Engineer: The target is an acyl carrier protein from Stigmatella: MTRDEIRSKVMQIAAEIFELEPEALLGDKHIVDELGATSVLRLEFIVMLERGFKFQFNPEEIEVAQNLNEVVDVVEKLLRGKGS

The starting antibody Fv is: VH: DVQLQESGPSLVKPSQTLSLTCSVTGDSVSKGAWSWIRKFPGNRLEYMGYVLYDYPPIYNPSLKSRISITRDTSKNQYYLDLNSVTTEDTATYYCANINRNYWGQGTLVTVSA VL: DIVLTQSPATLSVTPGNSVSLSCRASQSISKQLHWYQQKSHESPRLLIKFASKRVSGIPSRFSGSGSGTDFTLSINSVETEDFGMYFCQQSFTLLLTFGGGTKLEIK

This is the structural model for those sequences.
């Protein structure tokens, strides 16, 4: 997958999870402080990423990302390292 | 519009299993976190646990192995089983999806001989 | 477990006066603190999420503040419809917990 394809899928999943319009999903916004993610909602996000990419993520690998741009970076790195 | 409705017995005898059903319309129980919460006669609320996708259920440790929360996606329902009840389990039981702010109306279950 | 301690347990107020309800967490939970109102025979009603964000449709007389361990729900000019139970709830951990509640009653 290209980075653009990864980003598009991450943003699609995030829009569904956070119940936000695409225009409100700025990739530099803090997931916890600005997008309003509870711990349970963050777990749901990880589960949806796993289903969307058909790839198992360790929650700790994703939790280092503080915004959606960083989520895209982490997902790209993990997909390249584990299945490229 | 999403609606949650609890159903089950209003009276259960001590040592029996309390079994409740939450029927969901307007959303799928295959998505999100679906929980059970109870309110005791003294107005204390207790979060009992939830199911989330195929992830192992998360339970309140105070309920240990007495609690089981399961779902049936074909019926769009999820369930509470609470084993070995005592009079201290008398409460109003709510099904809820906290992250989406969905709540059922609640059902009073009395545990009495 | 994160313990949420609410005070006072009961708060008597004359309608028209303002009140503040306290919730204290046993450890820092950042702004992962939410406030509910519950009237008799009703389901909990979410008022404030993430310490200070009022939910759509909640009257502006309700406001929340705090971060870390100390949180406050303020009700300016209490109305008769505001009497009932108030609960704080944390979402910092995967197991959610509620405070013991504050009963707001007419003086």
């Amino acid at each position: 997958m290209t980075r653009d394809e990864i980003r598009s899928k991450v943003m699609q999943i995030a829009a569904e999870i956070f119940e936000l319009e695409p225009e409100a999903l700025l990739g530099d916004k803090h997931i916890v402080d600005e997008l309003g993610a509870t711990s349970v909602l963050r777990l749901e996000f990880i589960v949806m990423l796993e289903r969307g990419f058909k790839f198992q993520f360790n929650p700790e690998e994703i939790e280092v990302a503080q915004n959606l741009n960083e989520v895209v970076d982490v997902v790209e790195k993990l997909l390249r390292g584990k299945g490229s | 519009d999403v609606q949650l409705q609890e159903s089950g017995p209003s009276l259960v005898k001590p040592s029996q299993t309390l079994s409740l059903t939450c029927s969901v319309t307007g959303d799928s129980v295959s998505k999100g976190a679906w929980s059970w919460i109870r309110k005791f006669p003294g107005n204390r609320l207790e979060y009992m646990g939830y199911v989330l996708y195929d992830y192992p259920p998360i339970y309140n440790p105070s309920l240990k192995s007495r609690i089981s929360i399961t779902r049936d996606t074909s019926k769009n329902q999820y369930y509470l089983d609470l084993n070995s009840v005592t009079t201290e389990d008398t409460a109003t039981y709510y099904c809820a999806n906290i992250n989406r702010n969905y709540w059922g109306q609640g059902t009073l279950v009395t545990v009495s001989a | 477990d994160i313990v949420l301690t609410q005070s006072p347990a009961t708060l008597s107020v004359t309608p028209g006066n303002s009140v503040s309800l306290s919730c204290r967490a046993s450890q820092s939970i950042s702004k992962q603190l939410h406030w509910y109102q519950q009237k008799s025979h009703e389901s909990p009603r979410l008022l404030i999420k993430f310490a200070s964000k009022r939910v759509s449709g909640i009257p502006s007389r309700f406001s929340g503040s705090g971060s870390g361990t100390d949180f406050t729900l303020s009700i300016n000019s209490v109305e008769t419809e505001d009497f009932g139970m108030y609960f704080c709830q944390q979402s910092f951990t995967l197991l959610l917990t509620f405070g013991g509640g504050t009963k707001l009653e007419i003086k």

Where does it sit?

Analyst: On a helical stretch from S39 to R51 and nearby loops, which include E19 and T38. HC and LC mark the antibody's heavy and light chains, each numbered sequentially; unmarked residues are the target's. Every structure and binding verdict here is computed, not measured.

Engineer: Our template is the best design so far. What does HC Y50->G + HC R100->L + LC S91->G do to it?

Analyst: HC Y50 rests against V40. HC R100, in CDR-H3, pairs with E19 and E44, while LC S91, in CDR-L3, touches T38 and hydrogen-bonds to S39. The mutant is far less likely to bind, by the model, and has no reliable pose. Losing packing and charge pairing together may be too much.

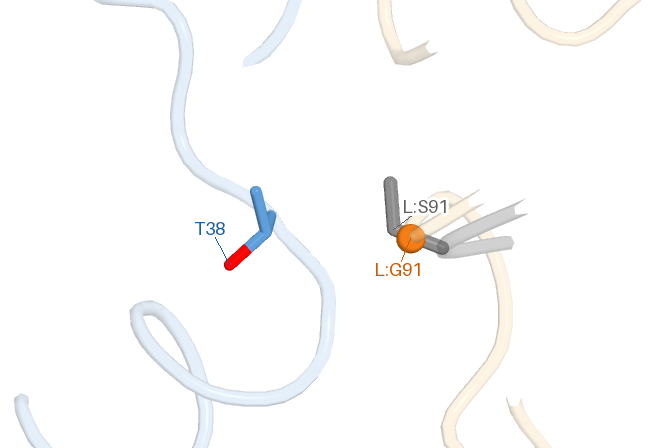
LC S91->G beside T38, with the old side chain gray, the new residue orange and the target blue. Only one of the repeated predictions is pictured each time, with dashes for its possible hydrogen bonds; a bond that most other predictions lack is treated as absent in the text.

Engineer: And HC Y55->I + HC N99->F + LC L96->F?

Analyst: HC Y55, in CDR-H2, lies on L43. HC N99 hydrogen-bonds to T38 and touches L41, and LC L96 grazes V40. The model makes binding much less likely and cannot place the antibody confidently. Two added rings may crowd the area around V40.

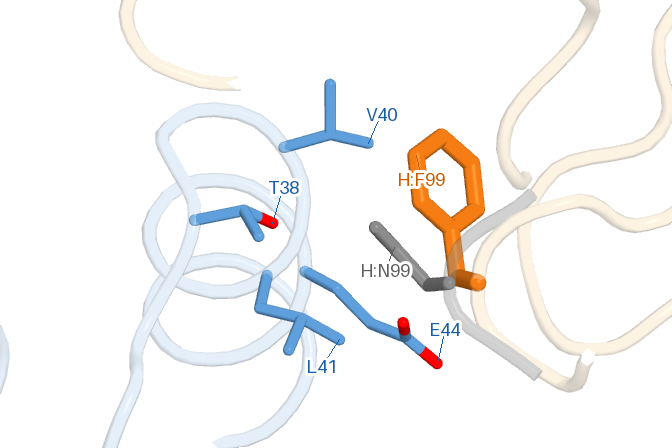
HC N99->F with T38, V40, L41 and E44.

Engineer: What about HC L52->W + HC Y55->G + LC F50->R?

Analyst: HC L52 meets L43 and E44, HC Y55 meets L43, and LC F50, in CDR-L2, covers G36 through T38. This mutant is far less likely to bind, with no trustworthy pose predicted. Three packing contacts change at once, so the blame can't be assigned.

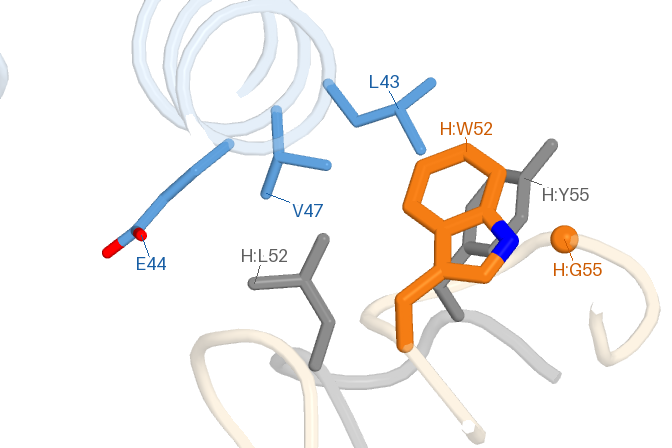
HC L52->W + HC Y55->G near L43, E44 and V47.

Engineer: Take HC A33->R + HC Y53->N + HC Y55->K.

Analyst: HC A33, in CDR-H1, brushes V40 and E44. HC Y53 hydrogen-bonds to E44 and lies along V47, M48 and R51, with HC Y55 on L43. Binding is much less likely, by the model, and the pose is uncertain. Asparagine probably can't replace that broad aromatic surface, and arginine may not fit where alanine does.

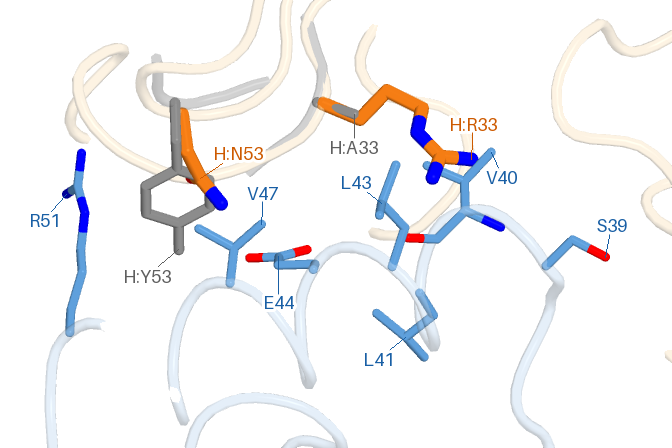
HC Y53->N + HC A33->R laid onto the template's pose, with target residues including V40, E44, V47 and R51.

Engineer: How does HC G32->P + HC D54->L fare?

Analyst: The HC G32 backbone hydrogen-bonds to E44, and HC D54 forms a salt bridge with R51. The model rates the mutant less likely to bind. Proline touches E44 and leucine reaches V47, but HC Y53 loses E44 and HC K31 loses E16. Proline has no backbone NH to donate, and the new packing seems poor compensation for the lost polar bonds.

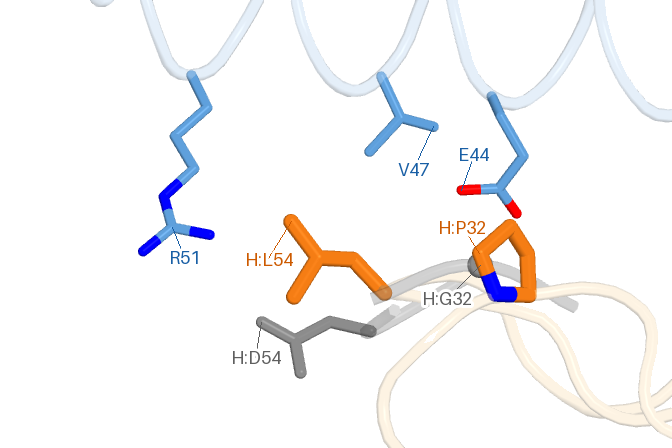
HC D54->L + HC G32->P with E44, V47 and R51.

Engineer: And HC K31->R + LC F92->G?

Analyst: HC K31 has that salt bridge with E16, and LC F92 bonds to S39 through its backbone. By the model, this one is about as likely to bind as the template, which stays. Arginine only skims E16, while glycine keeps the backbone bond. Neither the bridge nor the ring appears essential.

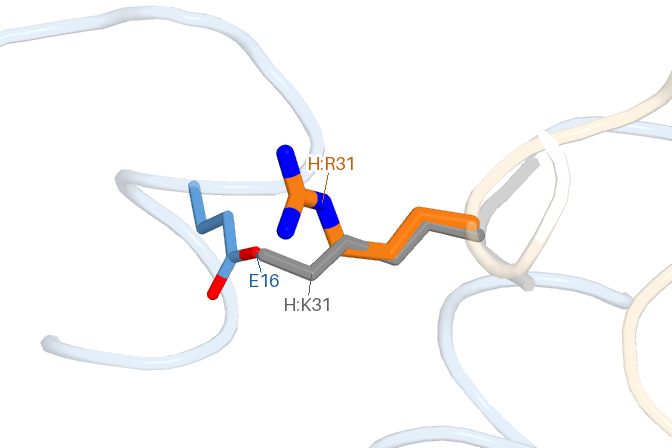
HC K31->R beside E16.

Engineer: What happens with HC Y55->W + HC N99->Y?

Analyst: The old residues touch L43 and the T38 and L41 pair, respectively. The mutant is far less likely to bind, by the model, and no dependable pose emerges. An aromatic at HC 99 again accompanies a collapse, suggesting limited room, though HC 55 changes both times too.

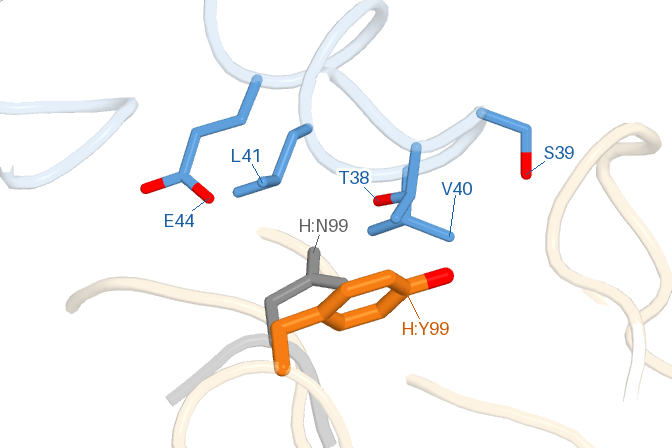
HC N99->Y with T38, S39, V40, L41 and E44.

Engineer: Consider HC K31->N + LC S91->W.

Analyst: HC K31 pairs with E16, and LC S91 sits against T38 and S39. The model finds binding much less likely and settles on no pose. Since the E16 bridge already looks dispensable, I suspect tryptophan is too bulky for this close approach.

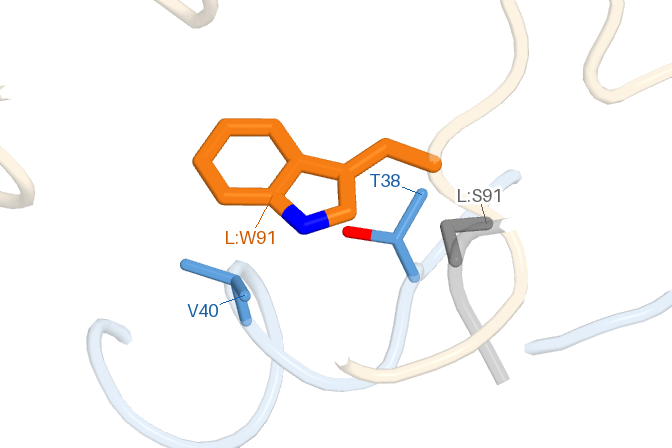
LC S91->W near T38 and V40.

Engineer: What of HC D54->T + HC N99->S + HC R100->K?

Analyst: HC D54 pairs with R51 and HC N99 bonds to T38. HC R100 reaches E19, E44 and the I17 backbone. The modelled chance of binding is essentially unchanged, so the template stands. Threonine makes no lasting contact and HC Y53 loses E44, but serine bonds to E44 and lysine keeps E19. A small polar residue at HC 99 and a positive one at HC 100 seem acceptable.

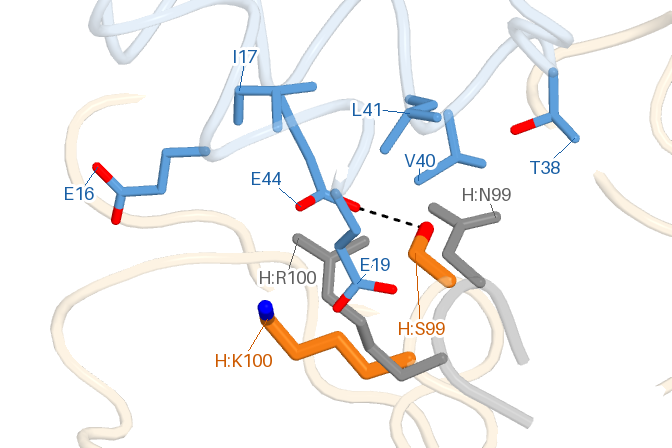
HC N99->S + HC R100->K among target residues including E19, T38, L41 and E44.

Engineer: And HC Y55->R + LC F92->L?

Analyst: HC Y55 rests on L43, and the LC F92 backbone bonds to S39. This mutant is more likely to bind, by the model, and becomes the template. Arginine lies across L43 and V47, and the leucine's backbone bonds to R42. LC S30 gains a bond to D33 and LC Q32 one to the V32 backbone, while the bonds to E16 and I17 go. The antibody seems to settle toward the V32 loop, but neither swap earns sole credit.

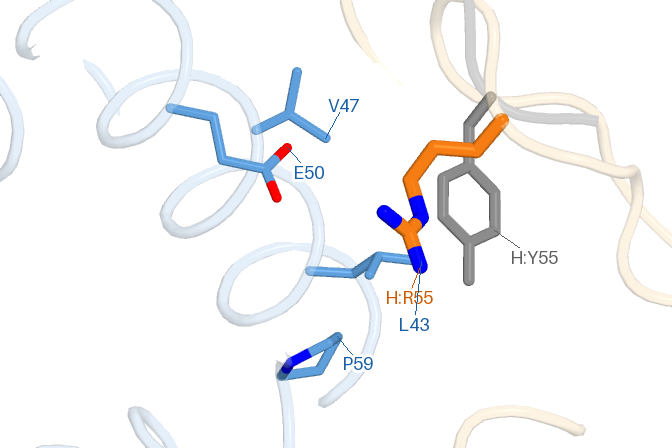
HC Y55->R with L43, V47, E50 and P59.

Engineer: From there, LC F50->Q + LC L92->T + LC L94->D?

Analyst: LC F50 covers G36 and T38, LC L92 bonds to R42, and LC L94 lies on S39 and L43. The model judges it less likely to bind. Glutamine bonds to the G36 backbone and aspartate to S39, but threonine loses R42, and HC N99 lets go of T38 and V40. Polar groups probably substitute poorly for nonpolar cover here.

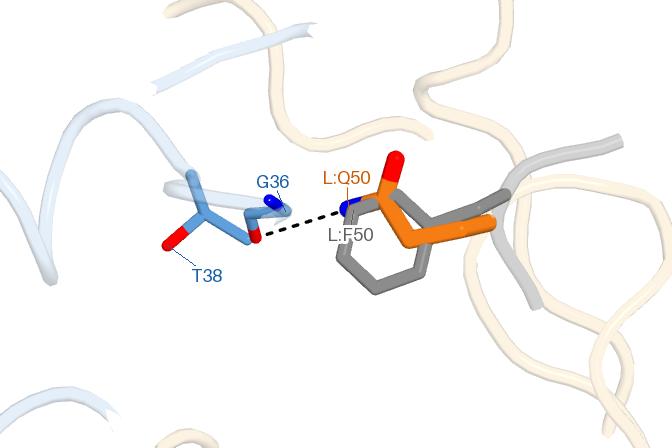
LC F50->Q beside G36 and T38.

Engineer: How about HC Y50->N + HC R55->W + LC S91->D?

Analyst: HC Y50 touches V40, HC R55 spans L43 and V47, and LC S91 adjoins T38 and S39. Binding becomes far less likely, by the model, with no credible pose. Burying aspartate at LC 91 could be costly, though the other swaps may contribute.

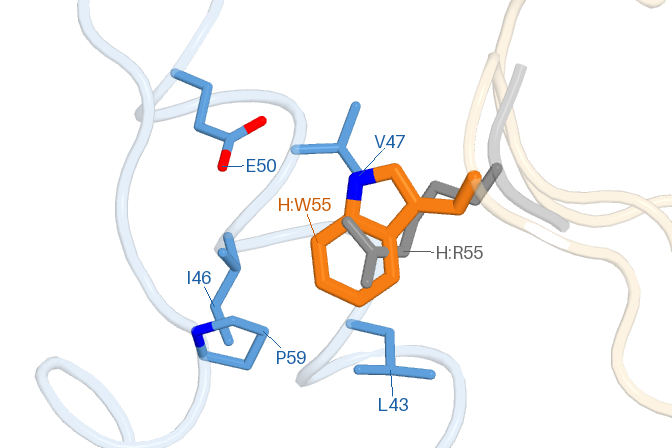
HC R55->W with L43, I46, V47, E50 and P59.

Engineer: And HC R100->L + LC L92->F?

Analyst: HC R100 pairs with E19, and the LC L92 backbone bonds to R42. The prediction makes this mutant much less likely to bind. Phenylalanine keeps that bond and touches V32, but leucine finds no stable partner, and the HC D54 bridge to R51 disappears. The starting design accommodates LC F92, so the missing positive charge is the likelier cause.

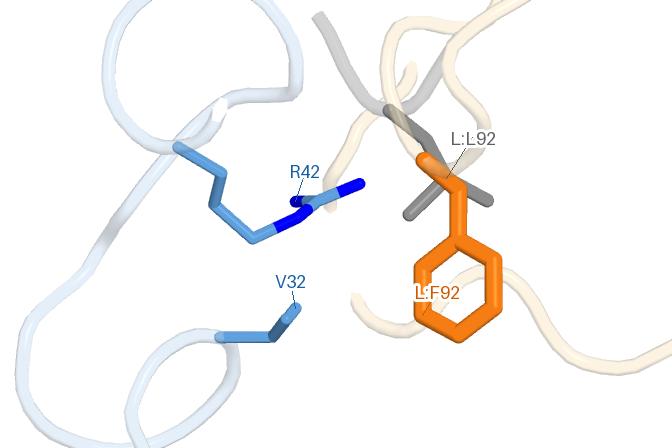
LC L92->F with V32 and R42.

Engineer: What does HC L52->F + HC I58->L + LC H34->S do?

Analyst: HC L52 contacts L43 and E44; the other two have no regular target contact. By the model it is more likely to bind, and it takes over as template. Phenylalanine extends to V47, HC R100 regains E44, and LC F50 shifts onto D33 and E34, though HC Y50 leaves V40. Wider coverage of the helix is a plausible reason, but the other swaps, still without contacts, could act indirectly.

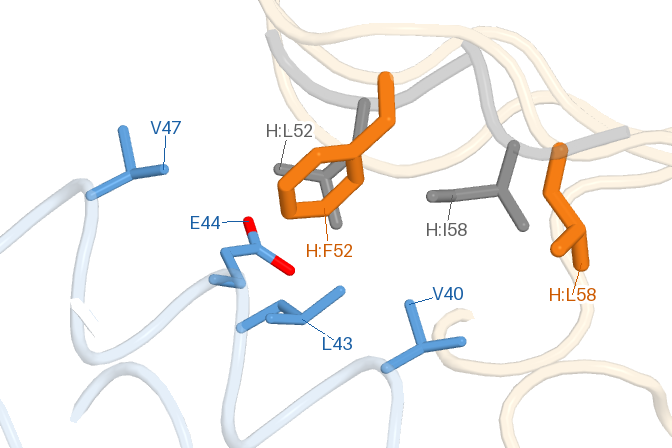
HC L52->F + HC I58->L with V40, L43, E44 and V47.

Engineer: Take HC F52->A + HC R55->K + LC F50->T.

Analyst: HC F52 covers L43, E44 and V47. HC R55 touches V47 and now pairs with E50, and LC F50 lies on D33, E34 and G36. The mutant is less likely to bind, by the model. Lysine keeps both contacts, whereas alanine just grazes L43 and threonine G36, which points to the missing rings.

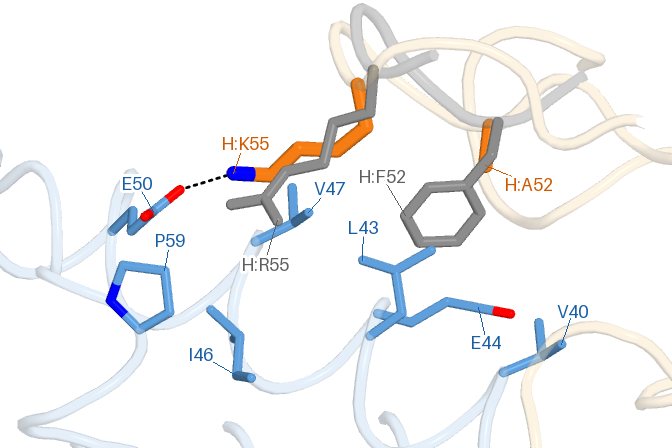
HC R55->K + HC F52->A with target residues including L43, E44, V47 and E50.

Engineer: And HC N99->S + LC S91->T?

Analyst: HC N99 bonds to T38 and touches V40 and L41. LC S91 meets T38 and bonds to S39. The model rates this one more likely to bind, so both swaps stay. Serine keeps only L41, and threonine preserves the T38 and S39 contacts. Its extra methyl may improve the fit, but the contacts don't explain the gain.

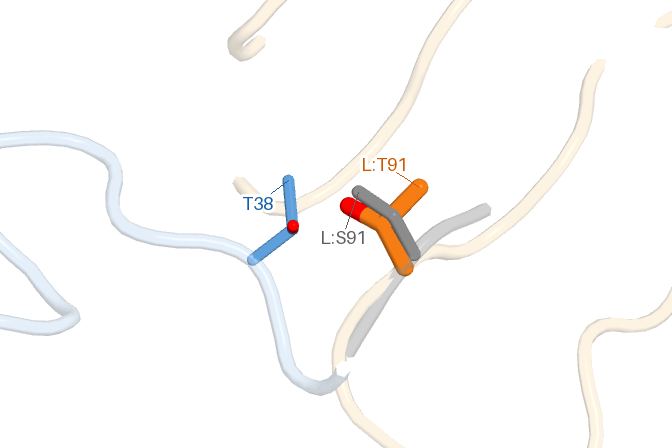
LC S91->T beside T38.

Engineer: Which design is best overall?

Analyst: That one, which is far more likely to bind than the start, by the model. It carries HC L52->F + HC Y55->R + HC I58->L + HC N99->S + LC H34->S + LC S91->T + LC F92->L: VH: DVQLQESGPSLVKPSQTLSLTCSVTGDSVSKGAWSWIRKFPGNRLEYMGYVFYDRPPLYNPSLKSRISITRDTSKNQYYLDLNSVTTEDTATYYCANISRNYWGQGTLVTVSA VL: DIVLTQSPATLSVTPGNSVSLSCRASQSISKQLSWYQQKSHESPRLLIKFASKRVSGIPSRFSGSGSGTDFTLSINSVETEDFGMYFCQQTLTLLLTFGGGTKLEIK

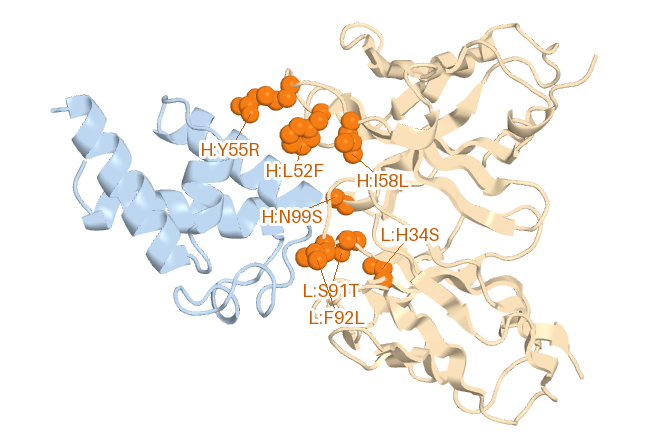
The final complex, target pale blue and binder pale orange, with side chains that differ from the start as orange spheres.

Engineer: So what does this target want?

Analyst: The predictions favor aromatic cover on the helix from L43 to R51, from HC F52 and HC Y53, with nonpolar LC L94 over V40 and L43 and LC F50 on the G36 loop. They favor positive side chains at HC 100, facing E19 and E44, and at HC 55, facing E50. Small polar residues suit HC 99 and LC 91, while the CDR-L3 backbone bonds to S39 and R42, and LC S30 and LC Q32 hold the V32 loop.

They disfavor bulky rings at HC 99 or LC 91, a neutral HC 100, and stripping the aromatic cover. Since swaps always come in combination, each single-position preference remains an inference.